Designing a minibinder against a Nif11 domain-containing protein

Target, a bacterial Nif11 domain-containing protein: MKSPEDFLERVTDRDSFIAFVEALAAERADAAEIERANPQAYMVDGAHNWKNGEIEGFLWAALRYFEPGPYHRPDSEPGWRMFAEFLWCGKIIE

Starting binder: GKSMSEEERRFRKRRLKRRLRKLERKRERIIEALEEAGFDDEQLKELLVRVEKKIMYVEIELRELD

A model of the two together, with the target as the first chain:
């Protein structure tokens, strides 16, 4: 099964964006199962290296996409790729 | 790197304070688990070191914004 990051690399349009979001959501669901089975092991970082397991933390992390840093792409027009990278930051930025 | 606007500074401080509170809650949960385990759990000790290190870096960053 391809990882969400593999899907992210291929986002160019609406359909590939949806496929990425589906993969990301499926990974979050699997991570949640792993965390429930061994909660102490995941008290700092979540399974599958999820940095944010709560919706509000995910959203705050996603906003980091628009701040200067390694994920920032200045002068980008809004588009499916940008939306996908925004969501990816929600997973990976502490 | 150049000068940061006052608005950007306030926004960054709020973000860092939010992250600090989240890390402190994680630290508290780890300490509670260690107290129940009698402070013998090496995995929990390693997690505590990791979270305390993250807290230290956030506190340094906050002080630099003052």
């Amino acid at each position: 099964m391809k990882s969400p990051e593999d899907f992210l690399e291929r986002v160019t349009d609406r359909d590939s964006f949806i496929a990425f979001v589906e993969a990301l959501a499926a990974e979050r669901a699997d991570a949640a199962e792993i965390e429930r089975a061994n909660p102490q092991a995941y008290m700092v970082d979540g399974a599958h290296n999820w940095k944010n397991g709560e919706i509000e933390g995910f959203l705050w992390a996603a906003l980091r996409y628009f701040e200067p840093g390694p994920y920032h792409r200045p002068d980008s027009e809004p588009g499916w790729r940008m939306f996908a990278e925004f969501l990816w930051c929600g997973k990976i930025i502490e | 790197g150049k000068s940061m606007s006052e608005e950007e500074r306030r926004f960054r401080k709020r973000r860092l304070k939010r992250r600090l509170r989240k890390l402190e809650r994680k630290r508290e949960r780890i300490i509670e688990a260690l107290e129940e385990a009698g402070f013998d759990d090496e995995q929990l000790k390693e997690l505590l070191v990791r979270v305390e290190k993250k807290i230290m870096y956030v506190e340094i960053e906050l002080r630099e914004l003052d």

All structures and outcomes described here are computed predictions, not experimental measurements.

1. What does K54F, in the binder's second helix, do to the starting design? Result: Predicted binding is much weaker. K54 lies against target V44 and forms a salt bridge with target E94, despite the like charge of target K51 nearby. Phenylalanine cannot supply that bridge, which may be why the mutant has no reliable placement on the target. The starting design remains the incumbent, the best so far.

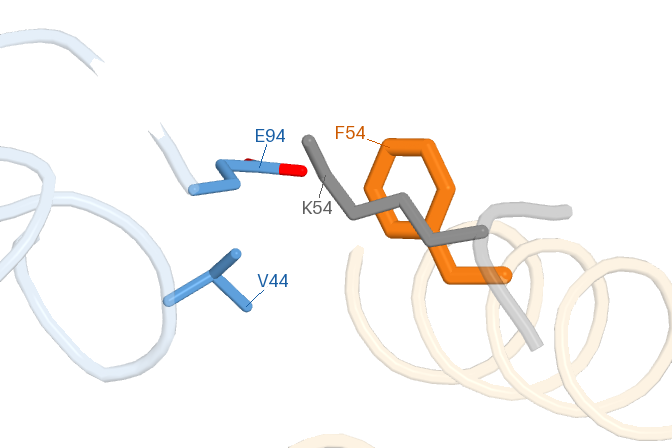
K54F beside target V44 and E94, with the old side chain gray, the new one orange and target residues blue. Each close-up shows one of several predicted models, with close polar atoms joined by dashes; the text follows the consensus of the predictions, so the two can differ.

2. How does the binder fare with F39G in its loop, plus L47N and R63A in helix 2? Result: Predicted binding is much stronger. Like the leucine before it, N47 rests on target V44, but its amide adds a hydrogen bond to the backbone of target Q40. Positions 39 and 63 make no lasting target contact before or after. The new bond is a plausible cause, though no mutation is tested alone. All three carry forward.

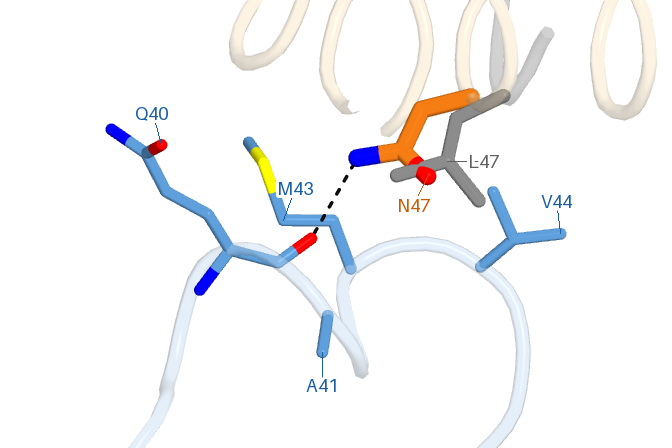
L47N with target Q40, A41, M43 and V44.

3. What happens when helix 1 takes R18Y, R19Q and I30F? Result: The trio is predicted to be very harmful and is dropped. In the incumbent, R18 lies against target W60, R19 pairs with target E94, and I30 rests on target M43. The mutant cannot be placed with confidence. Lost charge pairing or poorly fitting rings could each be responsible.

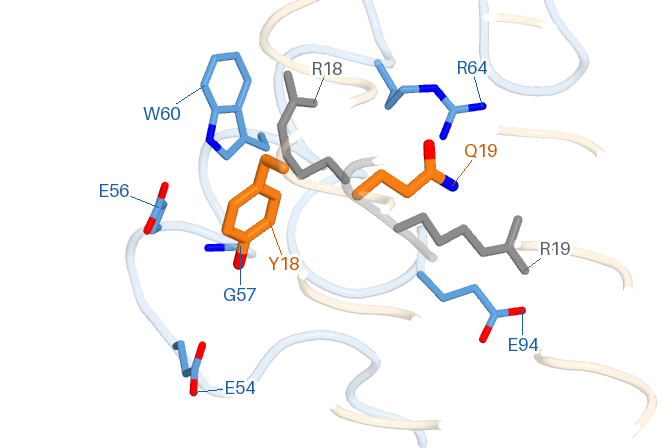
R18Y and R19Q near target residues including W60, R64 and E94.

4. Does R12T, in helix 1, make a difference? Result: Predicted binding is essentially unchanged. Neither arginine nor threonine holds a steady contact with the target here, so there seems little to gain or lose. The incumbent keeps R12.

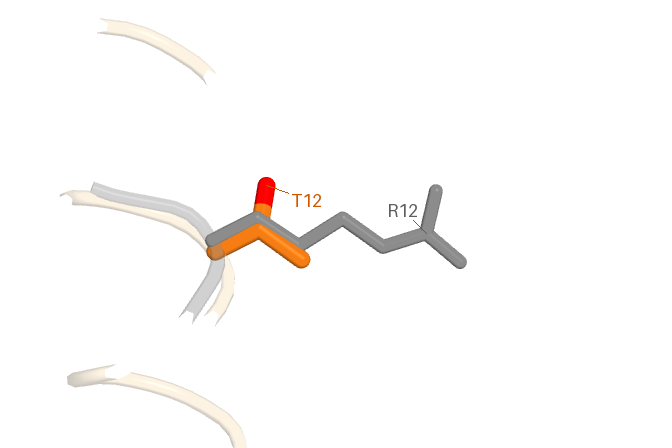
R12T, with no target residue close enough to draw.

5. What is the effect of F11G, K22D and K26Q along helix 1? Result: Predicted binding is weaker, and the incumbent stands. G11 gives up F11's packing on target E67, while D22 loses K22's hydrogen bonds to target N52 and the backbone of target K51. Q26 touches target V44, but its backbone hydrogen bond goes to target M43 instead of V44. Elsewhere, binder R50 loses its salt bridge to target D45, and binder R12 gains one to target E67. The losses apparently outweigh the gains.

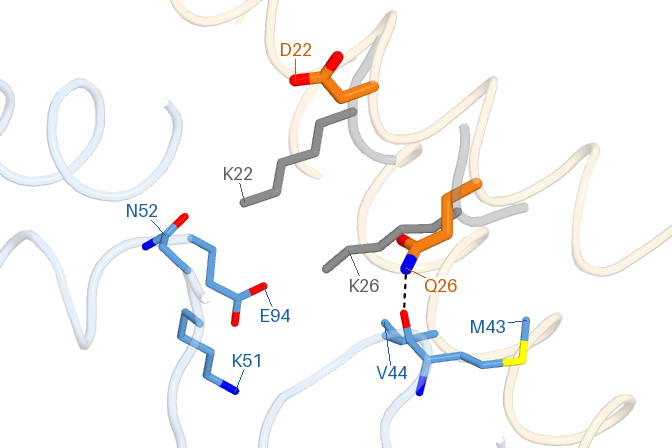
K26Q and K22D with target M43, V44, K51, N52 and E94.

6. How does E6P, near the start of helix 1, affect the design? Result: It is predicted to be harmless, but brings no gain and is not kept. Neither residue engages the target steadily. Proline is often tolerated in a helix's first turn, which may apply here.

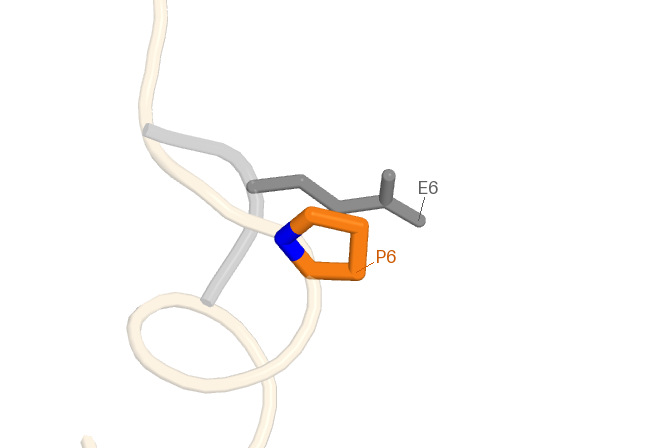
E6P, with no target residue near enough to show.

7. What follows from pairing K26Y in helix 1 with L44K in helix 2? Result: Binding is predicted to be far weaker, so neither is retained. The incumbent's K26 donates a hydrogen bond to the backbone of target V44, and its L44 sits against target Q40. No dependable bound arrangement emerges for the mutant, perhaps because both helices have their hold on this stretch disturbed at once.

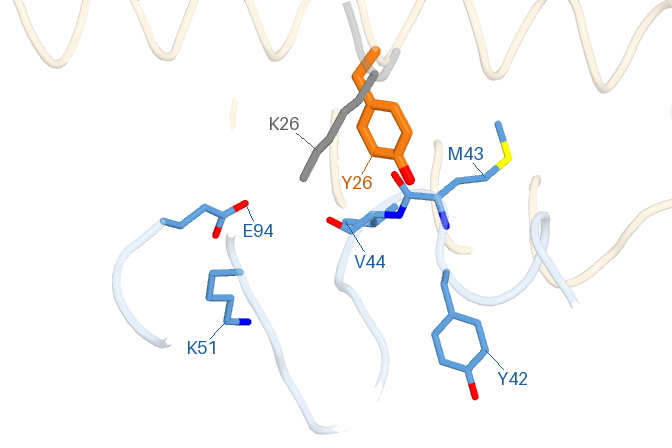
K26Y laid onto the incumbent's pose, near target Y42, M43, V44, K51 and E94.

8. What about two threonines, D41T in the loop and V51T in helix 2? Result: The pair is predicted to be harmful and is set aside. D41 only grazes target Q40, and T41 has no stable contact. Position 51 brushes target V44 either way. Binder K54 is no longer close to the like charge of target K51, which should if anything help, so the contacts do not explain the decline.

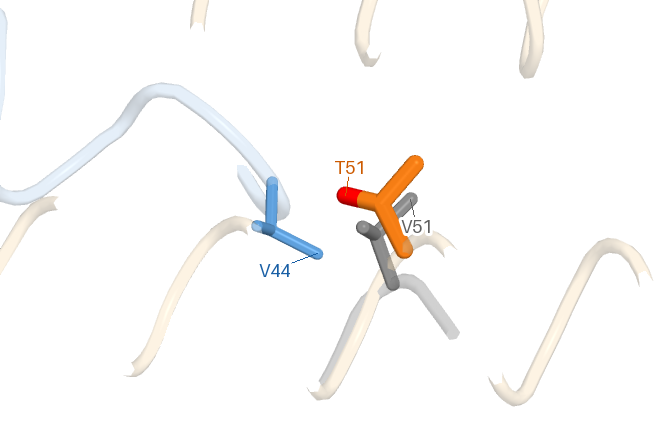
V51T beside target V44.

9. How do the helix 1 neighbours R29Y and I30A perform? Result: Predicted binding is weaker, leaving the incumbent in place. Y29 settles against target M43, which R29 only skims, and A30 still touches that methionine. New contacts also appear, including a hydrogen bond from binder K26 to the backbone of target M43. The contacts give no clear reason, although alanine may cover the methionine less well than isoleucine does.

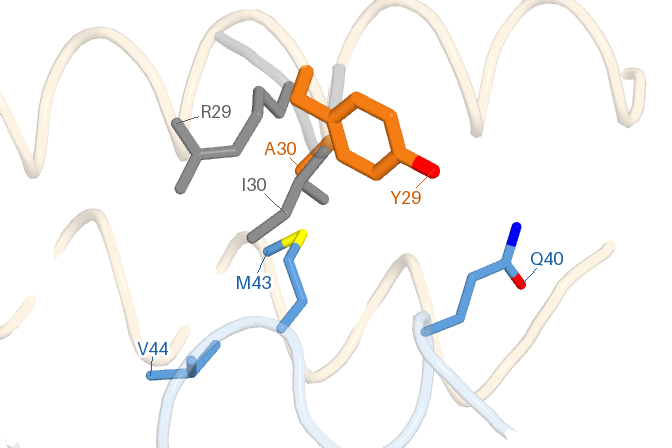
I30A and R29Y with target Q40, M43 and V44.

10. What does R15H do by itself in helix 1? Result: It is predicted to be helpful. R15 forms a salt bridge with target E67, but also presses its positive charge close to target R64. Histidine, mostly neutral, gives up the bridge and keeps the packing against that arginine, probably with less repulsion. Binder E7, E8 and F11 also gain contact with target P68. This design becomes the incumbent.

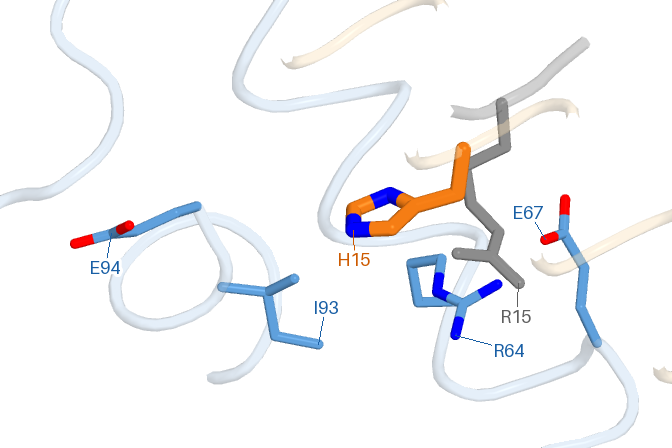
R15H with target R64, E67, I93 and E94.

11. What happens when R12T returns alongside the loop mutation D41S? Result: Predicted binding is stronger, and both mutations join the incumbent. By now R12 sits near the like charge of target R64, whereas neutral T12 just brushes it. Position 41 grazes target Q40 before and after. Relief of repulsion would fit R12T's lack of effect in design 4, where R12 has no such contact, but D41S may also contribute.

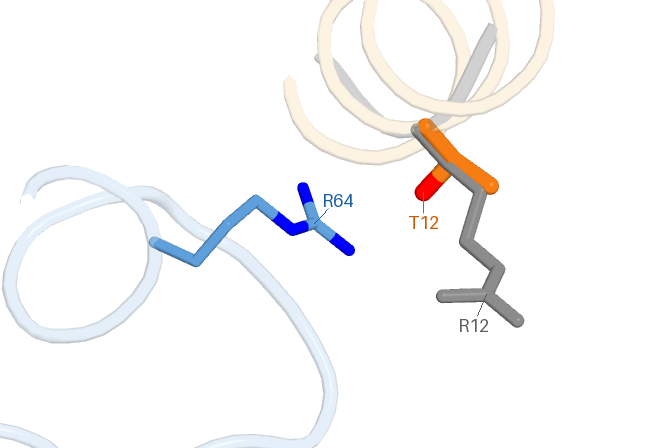
R12T beside target R64.

12. Does trimming two helix 1 arginines, through R21A and R29A, matter? Result: Predicted binding stays about the same, as does the choice of incumbent. Position 21 has no regular target partner, and position 29 only skims target M43 with either side chain. Both arginines appear dispensable.

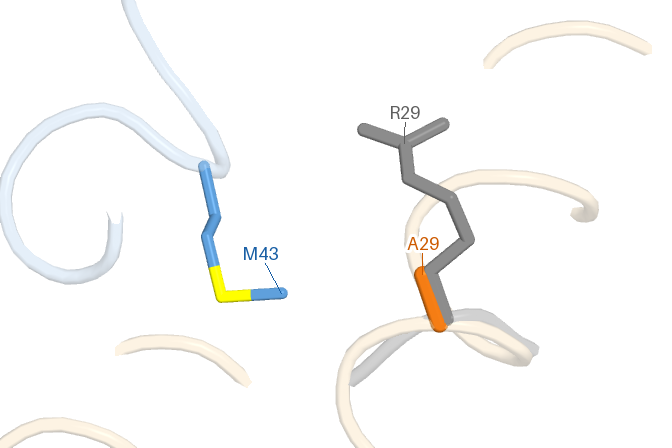
R29A beside target M43.

13. How does the design respond to H15D in helix 1 and R50W in helix 2? Result: Together they are predicted to be very harmful, and both are discarded. D15 gains a salt bridge with target R64. However, W50 loses R50's packing on target V44 and its bridge to target D45, and binder K54 loses the same two contacts. Damage along helix 2 seems the likelier cause, though H15D is not tested separately.

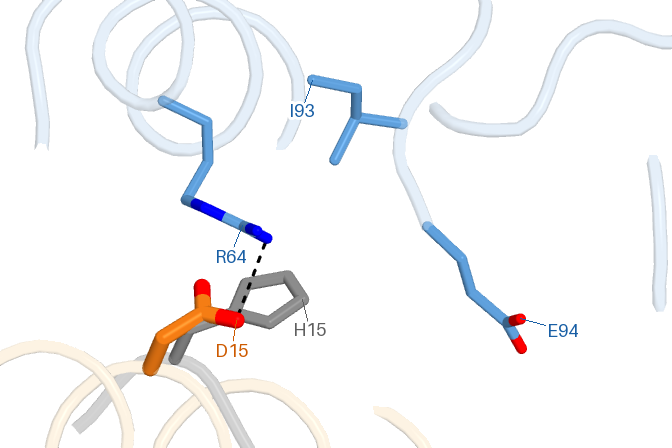
H15D with target R64, I93 and E94.

14. What comes of combining E6P with E46D and V51I in helix 2? Result: There is no real change in predicted binding, and none is adopted. Positions 6 and 46 form no persistent target contacts, and I51 touches target V44 as lightly as V51 does. These mutations apparently spare the main interface.

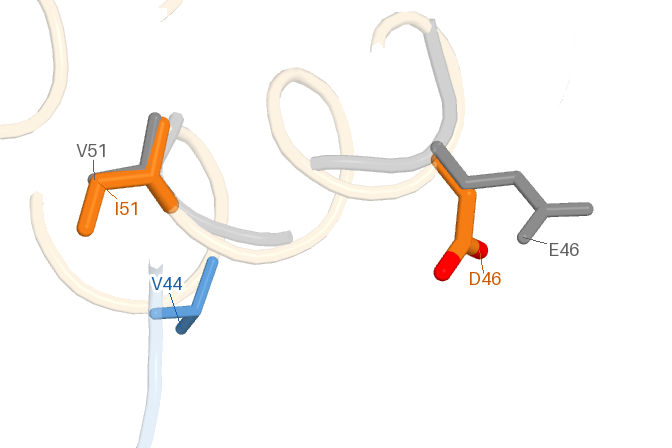
V51I and E46D with target V44.

15. What do I30Y in helix 1 and V51H in helix 2 do together? Result: Predicted binding is far weaker, so the incumbent holds. I30 lies against target M43, and V51 sits at the edge of target V44. The mutant's position on the target is uncertain. Larger, more polar rings may fit poorly beside these hydrophobic residues, but the blame cannot be divided.

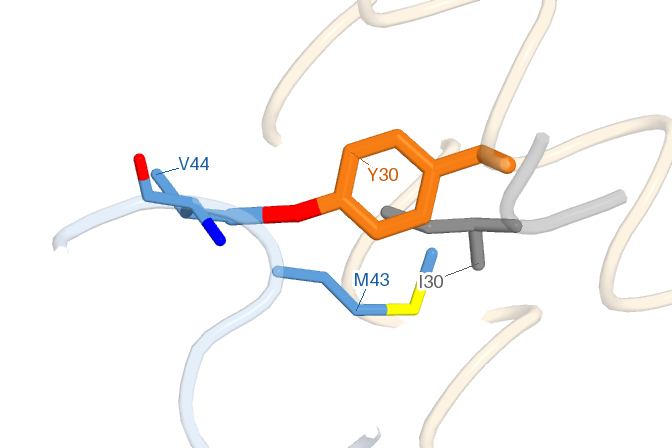
I30Y beside target M43 and V44.

16. How do E8R, F11Y and K26R, all in helix 1, turn out? Result: They are predicted to be harmful as a set and are not kept. Each preserves its predecessor's contacts: R8 with target P68 and G69, Y11 with target E67 and P68, and R26 with the backbone of target V44. Binder Q43 loses its packing on target A41, but otherwise the contacts offer little explanation.

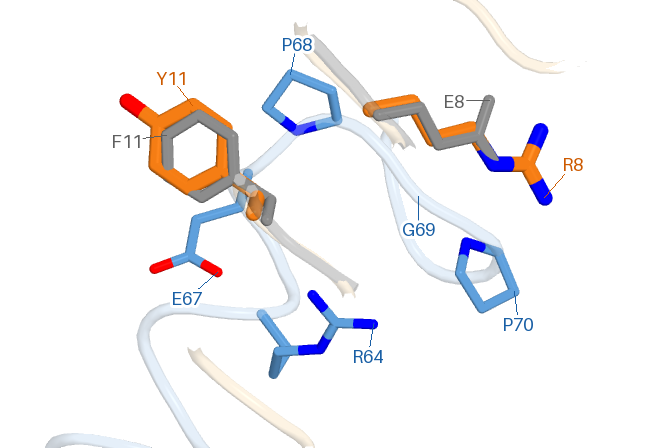
E8R and F11Y with target R64, E67, P68, G69 and P70.

17. What if helix 1 takes E28A and R29P while helix 2 takes E46D? Result: The combination is predicted to be harmless, without displacing the incumbent. Positions 28 and 46 have no steady partner on the target, and P29 grazes target M43 just as R29 does. Proline usually strains a helix, yet no cost is evident here.

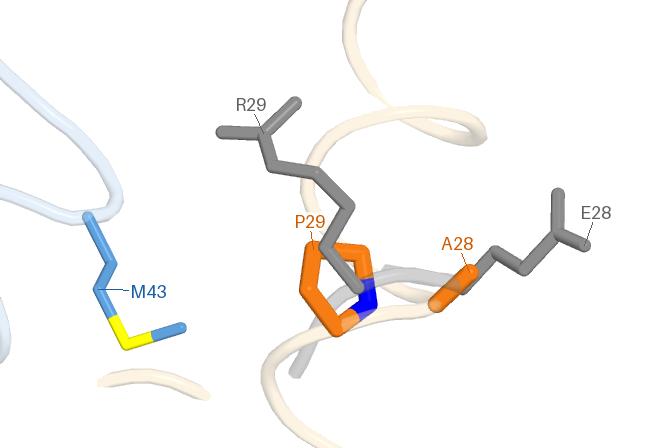
R29P and E28A with target M43.

18. Where do K22W in helix 1 and L44S in helix 2 lead? Result: Binding is predicted to be much weaker, and the pair is rejected. W22 only brushes target K51 and E54, losing lysine's hydrogen bonds to target N52 and the backbone of target K51. S44 trades packing on target Q40 for a hydrogen bond to it, and binder H15 gains one to target R64. These new bonds seem a poor substitute for what is lost.

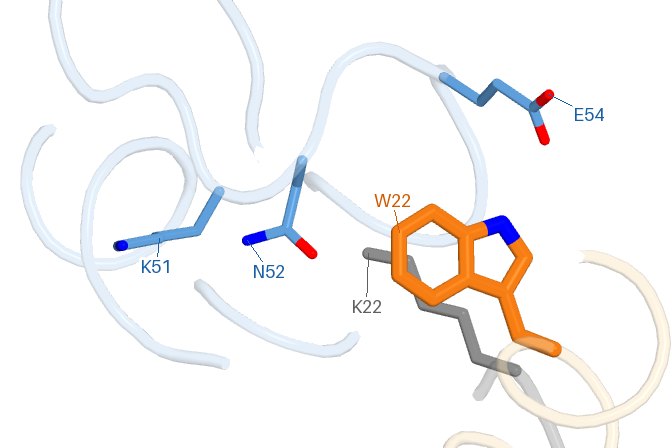
K22W with target K51, N52 and E54.

19. Do R29A and I31Q, in helix 1, shift the outcome? Result: Predicted binding is about level with that of the incumbent, which stays. Position 29 keeps its faint contact with target M43, and neither I31 nor Q31 engages the target consistently, suggesting that both positions are peripheral.

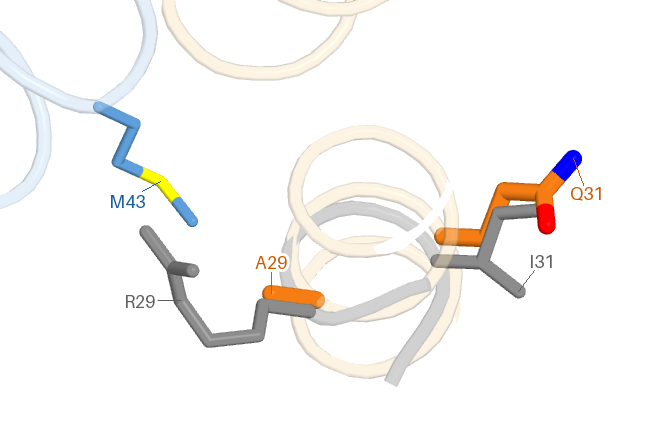
R29A and I31Q with target M43.

The best design overall is design 11, which carries R12T, R15H, F39G, D41S, L47N and R63A. Its predicted binding is much stronger than the starting design's, and its interface is modelled with confidence.

Final binder: GKSMSEEERRFTKRHLKRRLRKLERKRERIIEALEEAGGDSEQLKENLVRVEKKIMYVEIELAELD

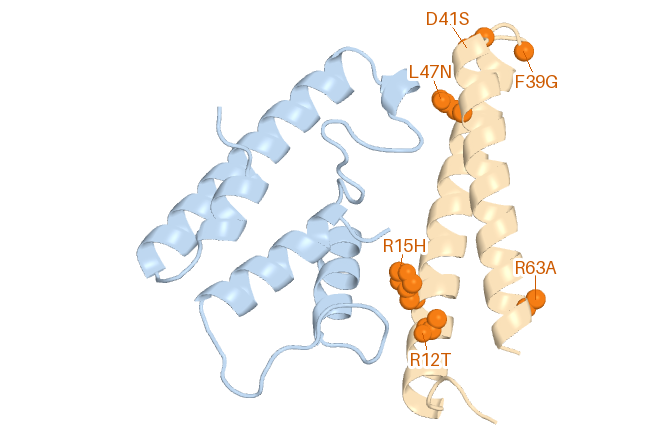
The final complex, with the target pale blue, the binder pale orange and side chains that differ from the start as orange spheres.

Around target Q40 to D45, the predictions favor a mix of packing and polar contacts. Binder I30 offers an aliphatic surface to target M43, and binder Q43 and L44 cover target Q40. Binder K26 and N47 hydrogen-bond to the target backbone. Long, positive side chains suit binder positions 50 and 54, where they lie against target V44 and pair with target D45.

Further along, the predictions favor binder R19 and K54 as positive partners for target E94, binder K22 as a hydrogen-bond donor to target K51 and N52, and binder R18 against target W60. Near target R64, they favor largely neutral residues, as in binder T12 and H15. Binder R14 pairs with target E67, while binder E7, E8 and F11 cover target P68.

The predictions argue against crowding target R64 with positive charge and against phenylalanine at binder position 54. Designs with aromatic replacements at binder positions 18, 22, 26, 30 or 50 also fare very poorly, and those with polar residues at 51 lose ground, though always alongside other mutations. Binder positions 6, 21, 28, 29, 31 and 46 tolerate substitutions, with no predicted gain.